# Fitting an antibody to an immunity protein 35 domain

A lysine on a strand offers a binder both its charged tip and its backbone, with hydrophobic side chains close by. This site belongs to our target, a bacterial immunity protein 35 domain-containing protein, and the binder is an antibody Fv.

Target sequence: MAEIASTETVLEGRWLSSGGTVHADDVALRIQRLIDHHLKFVASRDGGWAKLYRDPVDGRFWELSYPMSEMHGGGPPRLESISAAILRTRYGNAEV

Starting heavy and light chains: VH: QITLKESGPTLVKPTQTLTLTCTFSGFSLSTSVHGVSWIRQPPGKALEWLASILGDVLKLYNPSLKSRLTVTKDTSKNQVVLTMTNMDPVDTATYYCARELLGSFDYWGQGTLVTVSS VL: DIQMTQSPSSLSTSVGDRVTITCRASQDIRKYLAWYQQKPGKAPKLLIYDASTLQSGVASRFSGSGSGTDFTFTISSLQPEDVATYFCQQDVSYPLTFGQGTKLEIK

Modelled complex:
């Protein structure tokens, strides 16, 4: 029961502008559902602006980040599978 | 066959640093799903998670004890070492190492009782 | 931190009886609950993970159910070798936390 395909390595949300309002695209909504209902929280860094999750099906680590954090509300989310090498570099002082 | 075993002192004095070694076999920390964790149990009380090393790289610590805990790994020896500073009589407990499989603990060492007493 | 509360704290019953132990989480843990058996002087043994999935090699008389915050562990027919303390544990998020345990004895 794979909520995330093994070939998927990045999910990048976008804000859409329609009729003068801004809303999440389908990918941003999917990221939120995965975080809320599928992925397990592991740790955070960068004062909570980056959060590390684990997929309980295949054990992959996923980082939630906000690459356009200068935008209103922190901007759209990005969820990226990260390797052991990147884990070692980024999460040496992880907070739970 | 998967095994884990704790080794180290059974008696320490208050303020001393405790060092415990977990020696394991039958699995590798290089897989993304496995870890080695330290859990303690004061006599007659609940288990308390102390620390984990996941996927050979990620170290996680119980935030209530984080300033006192260090976990390290020696890949050449299949050993994980827990260091806990400034021991106090309330830290008297049986200390276990266990294999962590996606957050649950499917194999445990037999545990070692550590008594902290002046 | 997610607190896990078990009930009852102790239970005395007869061989062959159905045993039920409950575990309540302080917040939604979805299905991410494990049950352990700990016999006196021994390390815990994993019985059930993901609320209801039986660990390999564990007898079929053990079962678990529930989701969200309320979980139940059942022994369908108590055997003499089941005398132990039973613990729940959540693994939805770190820090990983355990219930206080339920001591099970035979009358």

All structures and binding effects here are computed, not measured, and may be mistaken. Residues are numbered sequentially along each chain, and the binder's are marked heavy or light. Each step tests a substitution against the parent sequence, the best design so far, which changes only where stated.

## 1. Light P95->S

How does the light P95->S variant bind compared with the parent sequence? It is predicted to bind far more weakly. This CDR-L3 proline only grazes target V96, yet with serine the antibody has no reliable placement. So light a contact hardly explains the loss, and the rigid ring may instead be shaping the loop.

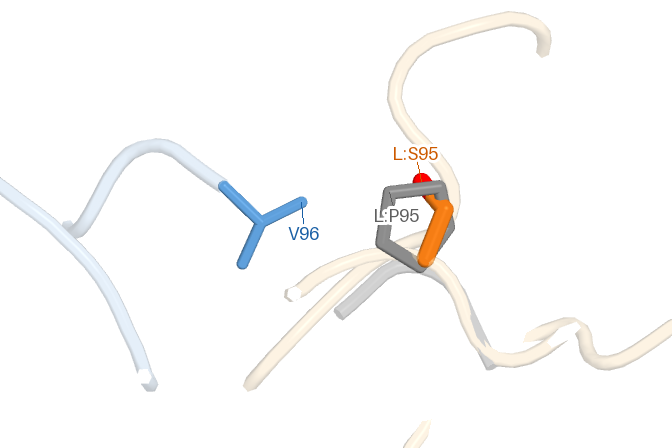
Light P95->S laid onto the parent's pose, with the old side chain gray, the new one orange and target V96 blue. The close-ups each come from a single predicted structure, whose polar contacts are dashed; the description keeps to bonds found in a majority of the models.

## 2. Light V92->K

Does the antibody attach better after light V92->K? No, it is expected to attach much less well. The CDR-L3 valine brushes target K40 and F41, while lysine leaves the binding arrangement uncertain. A long, positive side chain may be unwelcome so near the target's own lysine.

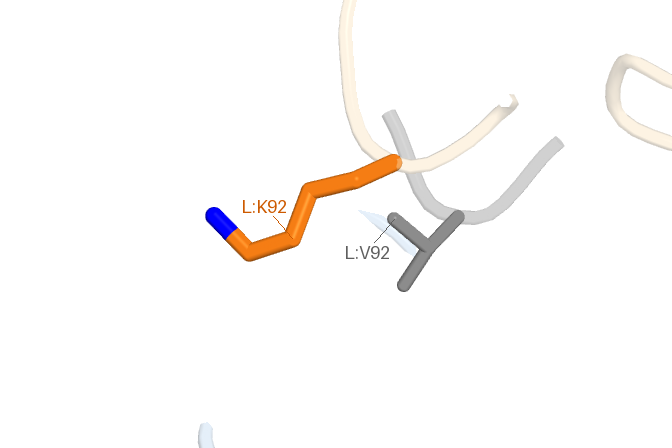
Light V92->K, with no target residue close enough to be drawn.

## 3. Light Y94->V

Does light Y94->V help or harm? It greatly harms predicted binding. The CDR-L3 tyrosine rests against target V42 and V96, and no dependable complex emerges with valine. Although hydrophobic, valine is probably too short to cover the same surface.

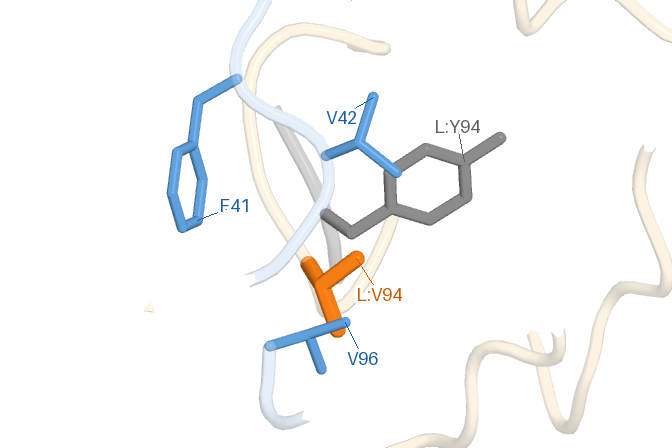
Light Y94->V laid onto the parent's pose, with target F41, V42 and V96.

## 4. Heavy L60->S

How does heavy L60->S compare with its parent? Modelled binding is far weaker. This CDR-H2 leucine shares target V42 and V96 with light Y94, and the serine variant cannot be positioned with confidence. A small polar group likely leaves those valines poorly covered.

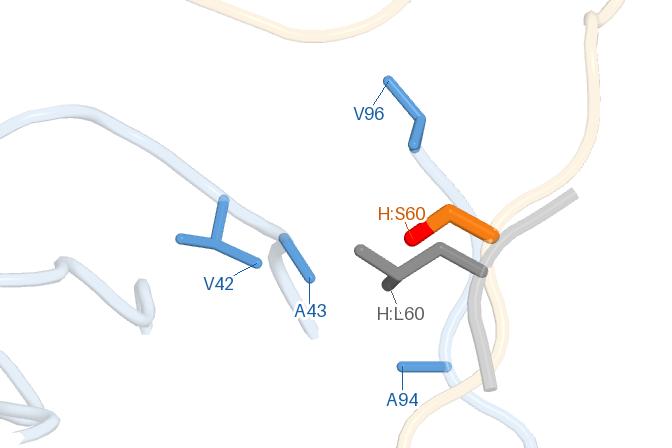
Heavy L60->S with target V42, A43, A94 and V96.

## 5. Light P95->T

Is attachment better with light P95->T? No, it is predicted to be far poorer. Proline's faint touch on target V96 gives way to an uncertain complex. Threonine and serine fare alike, which supports the idea that the loop depends on proline's constrained backbone.

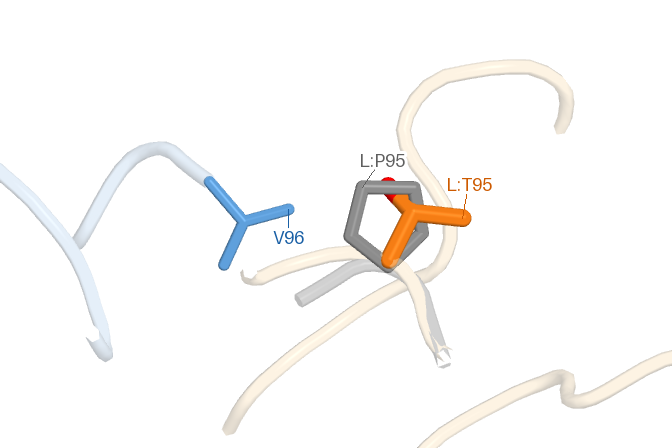
Light P95->T laid onto the parent's pose, beside target V96.

## 6. Heavy G103->D

Is heavy G103->D a help or a harm? It does great harm to computed binding. The CDR-H3 glycine has no lasting target contact, so no lost interaction explains why aspartate leaves the placement in doubt. The loop may need glycine's flexibility or small size.

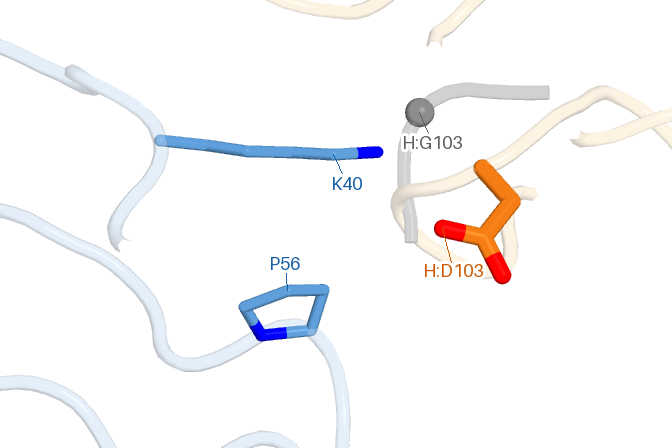
Heavy G103->D laid onto the parent's pose, with target K40 and P56.

## 7. Heavy V33->K

How tightly does the heavy V33->K variant bind? Far more tightly than the parent, by prediction. The CDR-H1 valine merely skims target R54, D58 and G59. Lysine hydrogen-bonds to the backbone of target V57 and lies against D58 and G59. Its length probably brings this loop within reach, and its charge may suit the acidic D58. This variant becomes the parent sequence.

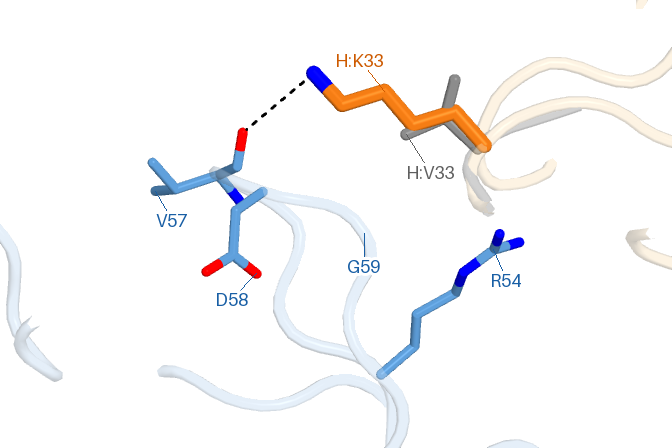
Heavy V33->K with target R54, V57, D58 and G59.

## 8. Heavy Y61->F

Does heavy Y61->F make the antibody attach better? No, it is expected to attach about as before. Either ring at this CDR-H2 position only brushes target V96, so the hydroxyl seems to contribute little. The parent keeps tyrosine.

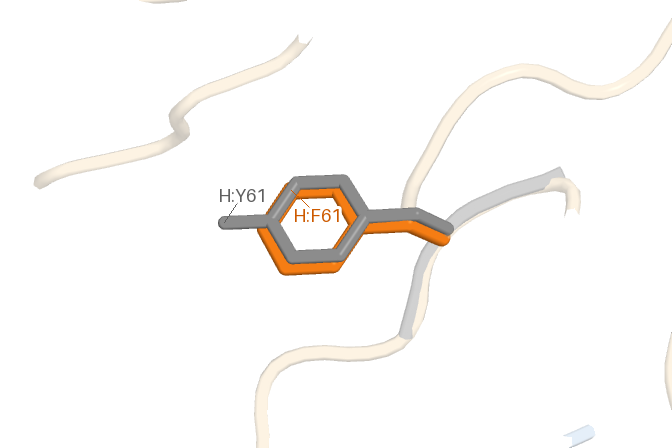
Heavy Y61->F, with no target residue near enough to show.

## 9. Heavy G55->L

Does heavy G55->L help or harm? It helps predicted binding. Glycine makes no steady contact from this spot in CDR-H2, whereas leucine settles against target F61, plausibly burying more of the ring. Elsewhere, heavy K66 gains a hydrogen bond to target N93, and light P95 closes onto target V96. The substitution joins heavy K33 in the parent sequence.

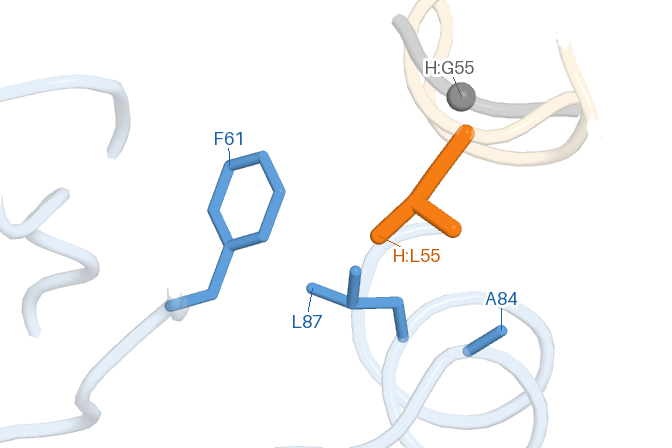
Heavy G55->L with target F61, A84 and L87.

## 10. Heavy L54->F

How does binding compare after heavy L54->F? It is computed to be far weaker. The CDR-H2 leucine sits against target F61, and phenylalanine touches both F61 and R54. Heavy S32 also gains hydrogen bonds with target R54 and G59, and contact with F61.

However, heavy K33 loses its bond to target V57, heavy K66 loses its bond to target N93, and heavy V57 leaves target L87. The bulky ring may shift the interface at a cost that the new contacts cannot repay.

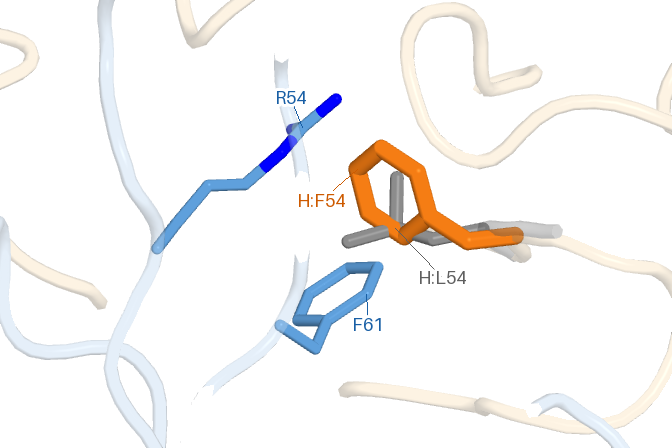
Heavy L54->F with target R54 and F61.

## 11. Light D91->L

Does the antibody hold on better with light D91->L? No, it is predicted to attach less well. The CDR-L3 aspartate makes both a backbone hydrogen bond and a salt bridge with target K40. Uncharged leucine keeps only the backbone bond, which points to the lost charge pairing as the cause.

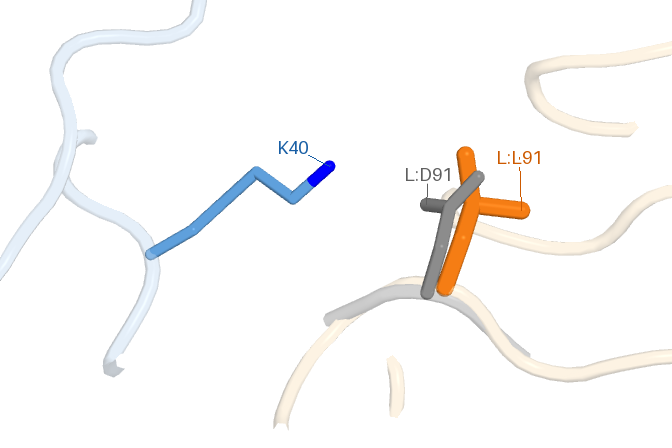
Light D91->L beside target K40.

## 12. Heavy K33->R

Will heavy K33->R help or harm? Neither, really, in the prediction. Arginine preserves the hydrogen bond to the backbone of target V57 but gives up lysine's contact with D58. A long, positive hydrogen-bond donor appears to be enough here. Lysine stays.

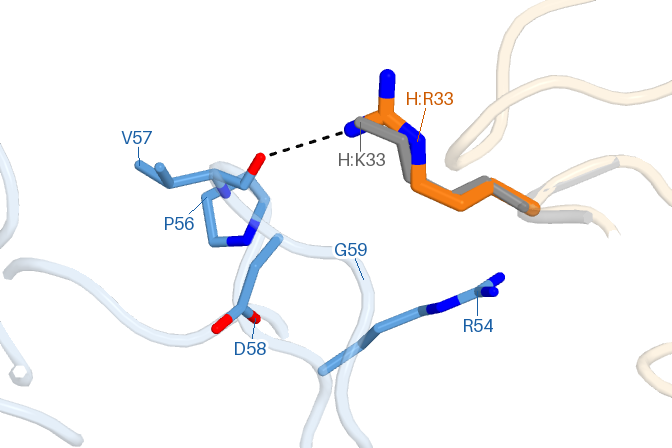
Heavy K33->R with target R54, P56, V57, D58 and G59.

## 13. Light D91->E

How does the light D91->E variant bind? It is modelled to bind more weakly than the parent. The backbone bond to target K40 survives, but the salt bridge disappears, as does light P95's packing against target V96. Glutamate carries the same charge, so its extra length probably misplaces the acidic group.

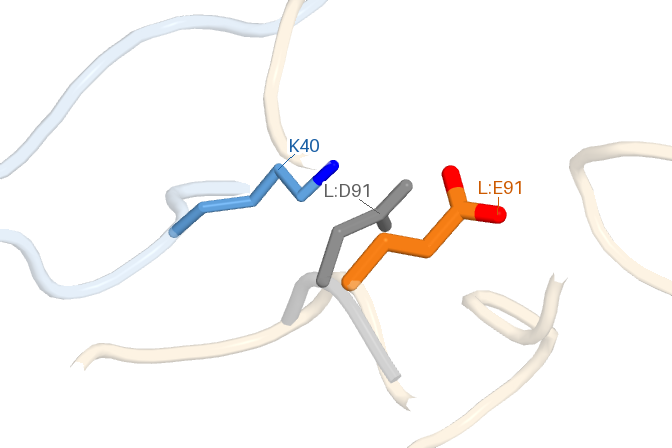
Light D91->E beside target K40.

## 14. Light Y32->W

Does light Y32->W improve attachment? No, predicted attachment worsens. The CDR-L1 tyrosine lies along target K40, and tryptophan reaches P56 as well. Meanwhile, heavy L55 gains target A84 and heavy V57 loses target L87. These exchanges do not clearly explain the decline, though the larger ring may fit awkwardly.

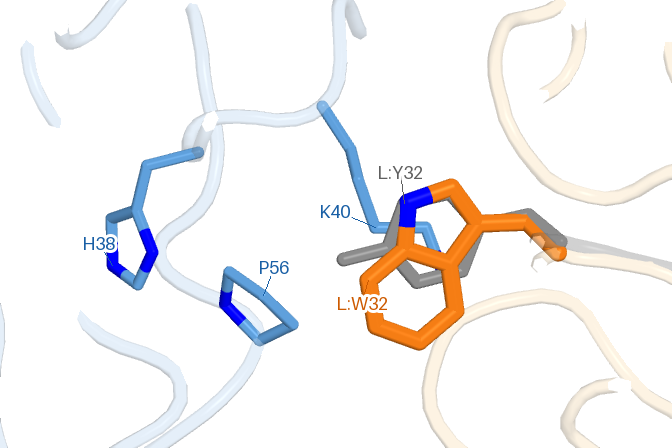
Light Y32->W with target H38, K40 and P56.

## 15. Light V92->A

Is light V92->A helpful or harmful? Neither, as computed binding hardly changes. In the current parent, valine makes a backbone-to-backbone hydrogen bond with target F41, and alanine retains it.

Light R30 and Y32 gain bonds to the backbones of target D36 and H38, respectively, and light Y32 meets target P56. Heavy V57, L58 and K66 lose their respective contacts with target L87, L52 and N93. Gains and losses may cancel, and the parent keeps valine.

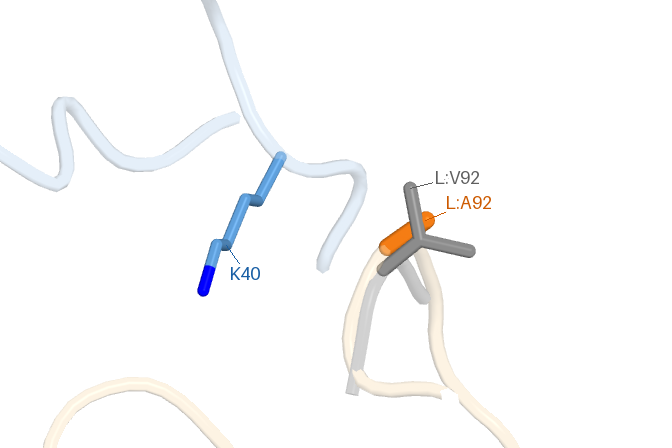
Light V92->A near target K40.

## 16. Heavy L58->K

How does heavy L58->K compare with the parent sequence? It is expected to bind far more weakly. The CDR-H2 leucine nestles against target L52 and F61, while lysine yields no trustworthy placement. Burying a charge against these nonpolar side chains is probably costly.

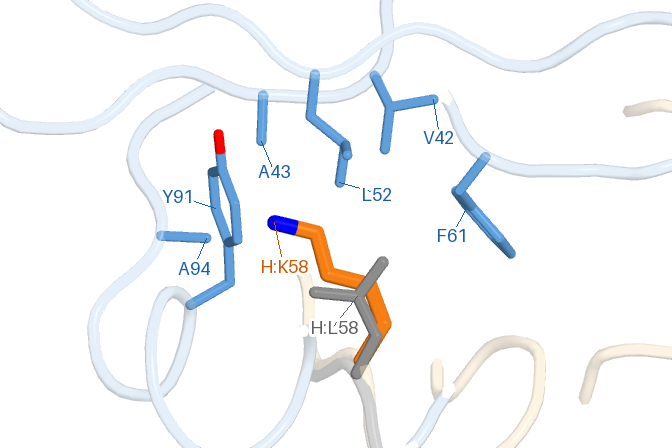
Heavy L58->K laid onto the parent's pose, with target residues including V42, L52 and F61.

## 17. Light Y32->F

Does the antibody attach better after light Y32->F? No, predicted attachment is about the same. Phenylalanine keeps the contact with target K40 and adds P56, while light Y94 gains a backbone-to-backbone bond with target F41. The hydroxyl seems dispensable, and since tryptophan also reaches P56, that contact alone appears to offer little. Tyrosine stays.

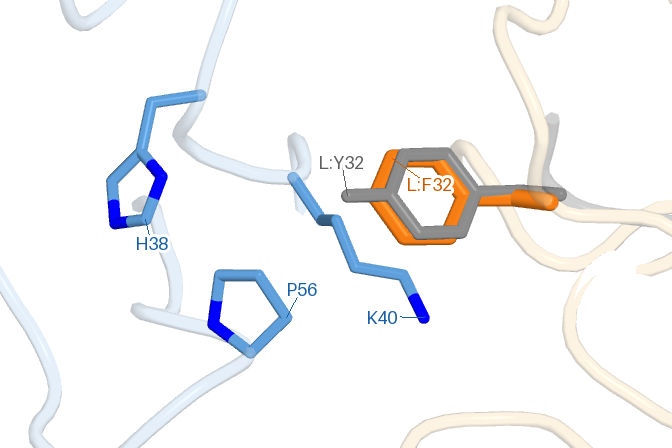
Light Y32->F with target H38, K40 and P56.

## What this target wants

The best design carries heavy V33->K and heavy G55->L, and is predicted to bind far more tightly than the start.

Its sequence: VH: QITLKESGPTLVKPTQTLTLTCTFSGFSLSTSKHGVSWIRQPPGKALEWLASILLDVLKLYNPSLKSRLTVTKDTSKNQVVLTMTNMDPVDTATYYCARELLGSFDYWGQGTLVTVSS VL: DIQMTQSPSSLSTSVGDRVTITCRASQDIRKYLAWYQQKPGKAPKLLIYDASTLQSGVASRFSGSGSGTDFTFTISSLQPEDVATYFCQQDVSYPLTFGQGTKLEIK

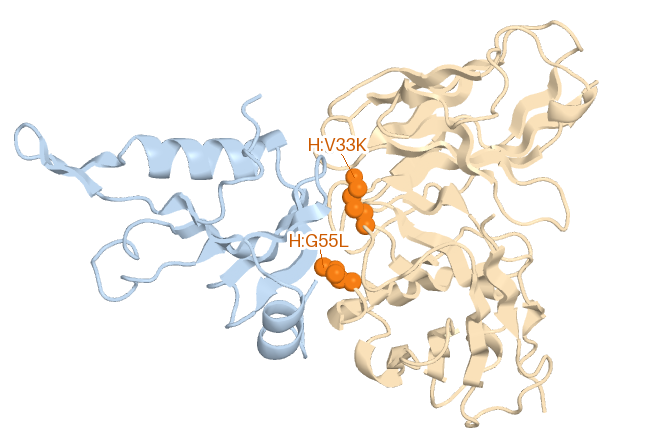
The whole final complex, with the target pale blue, the binder pale orange and the side chains changed by heavy V33->K and G55->L as orange spheres.

The predictions favor hydrophobic cover for two patches. Leucines at heavy 54, 55 and 58 surround target F61, while heavy L60 and light Y94 cover target V42 and V96. Around target K40, they favor aspartate at light 91 for the salt bridge and a single aromatic ring at light 32. At heavy 33, they favor lysine or arginine reaching the backbone of target V57.

They disfavor shrinking heavy L60 or light Y94, placing lysine at heavy 58 or light 92, and enlarging heavy L54, light D91 or light Y32. They also favor keeping light P95 and heavy G103, which touch the target little but may give their loops the shape this site requires.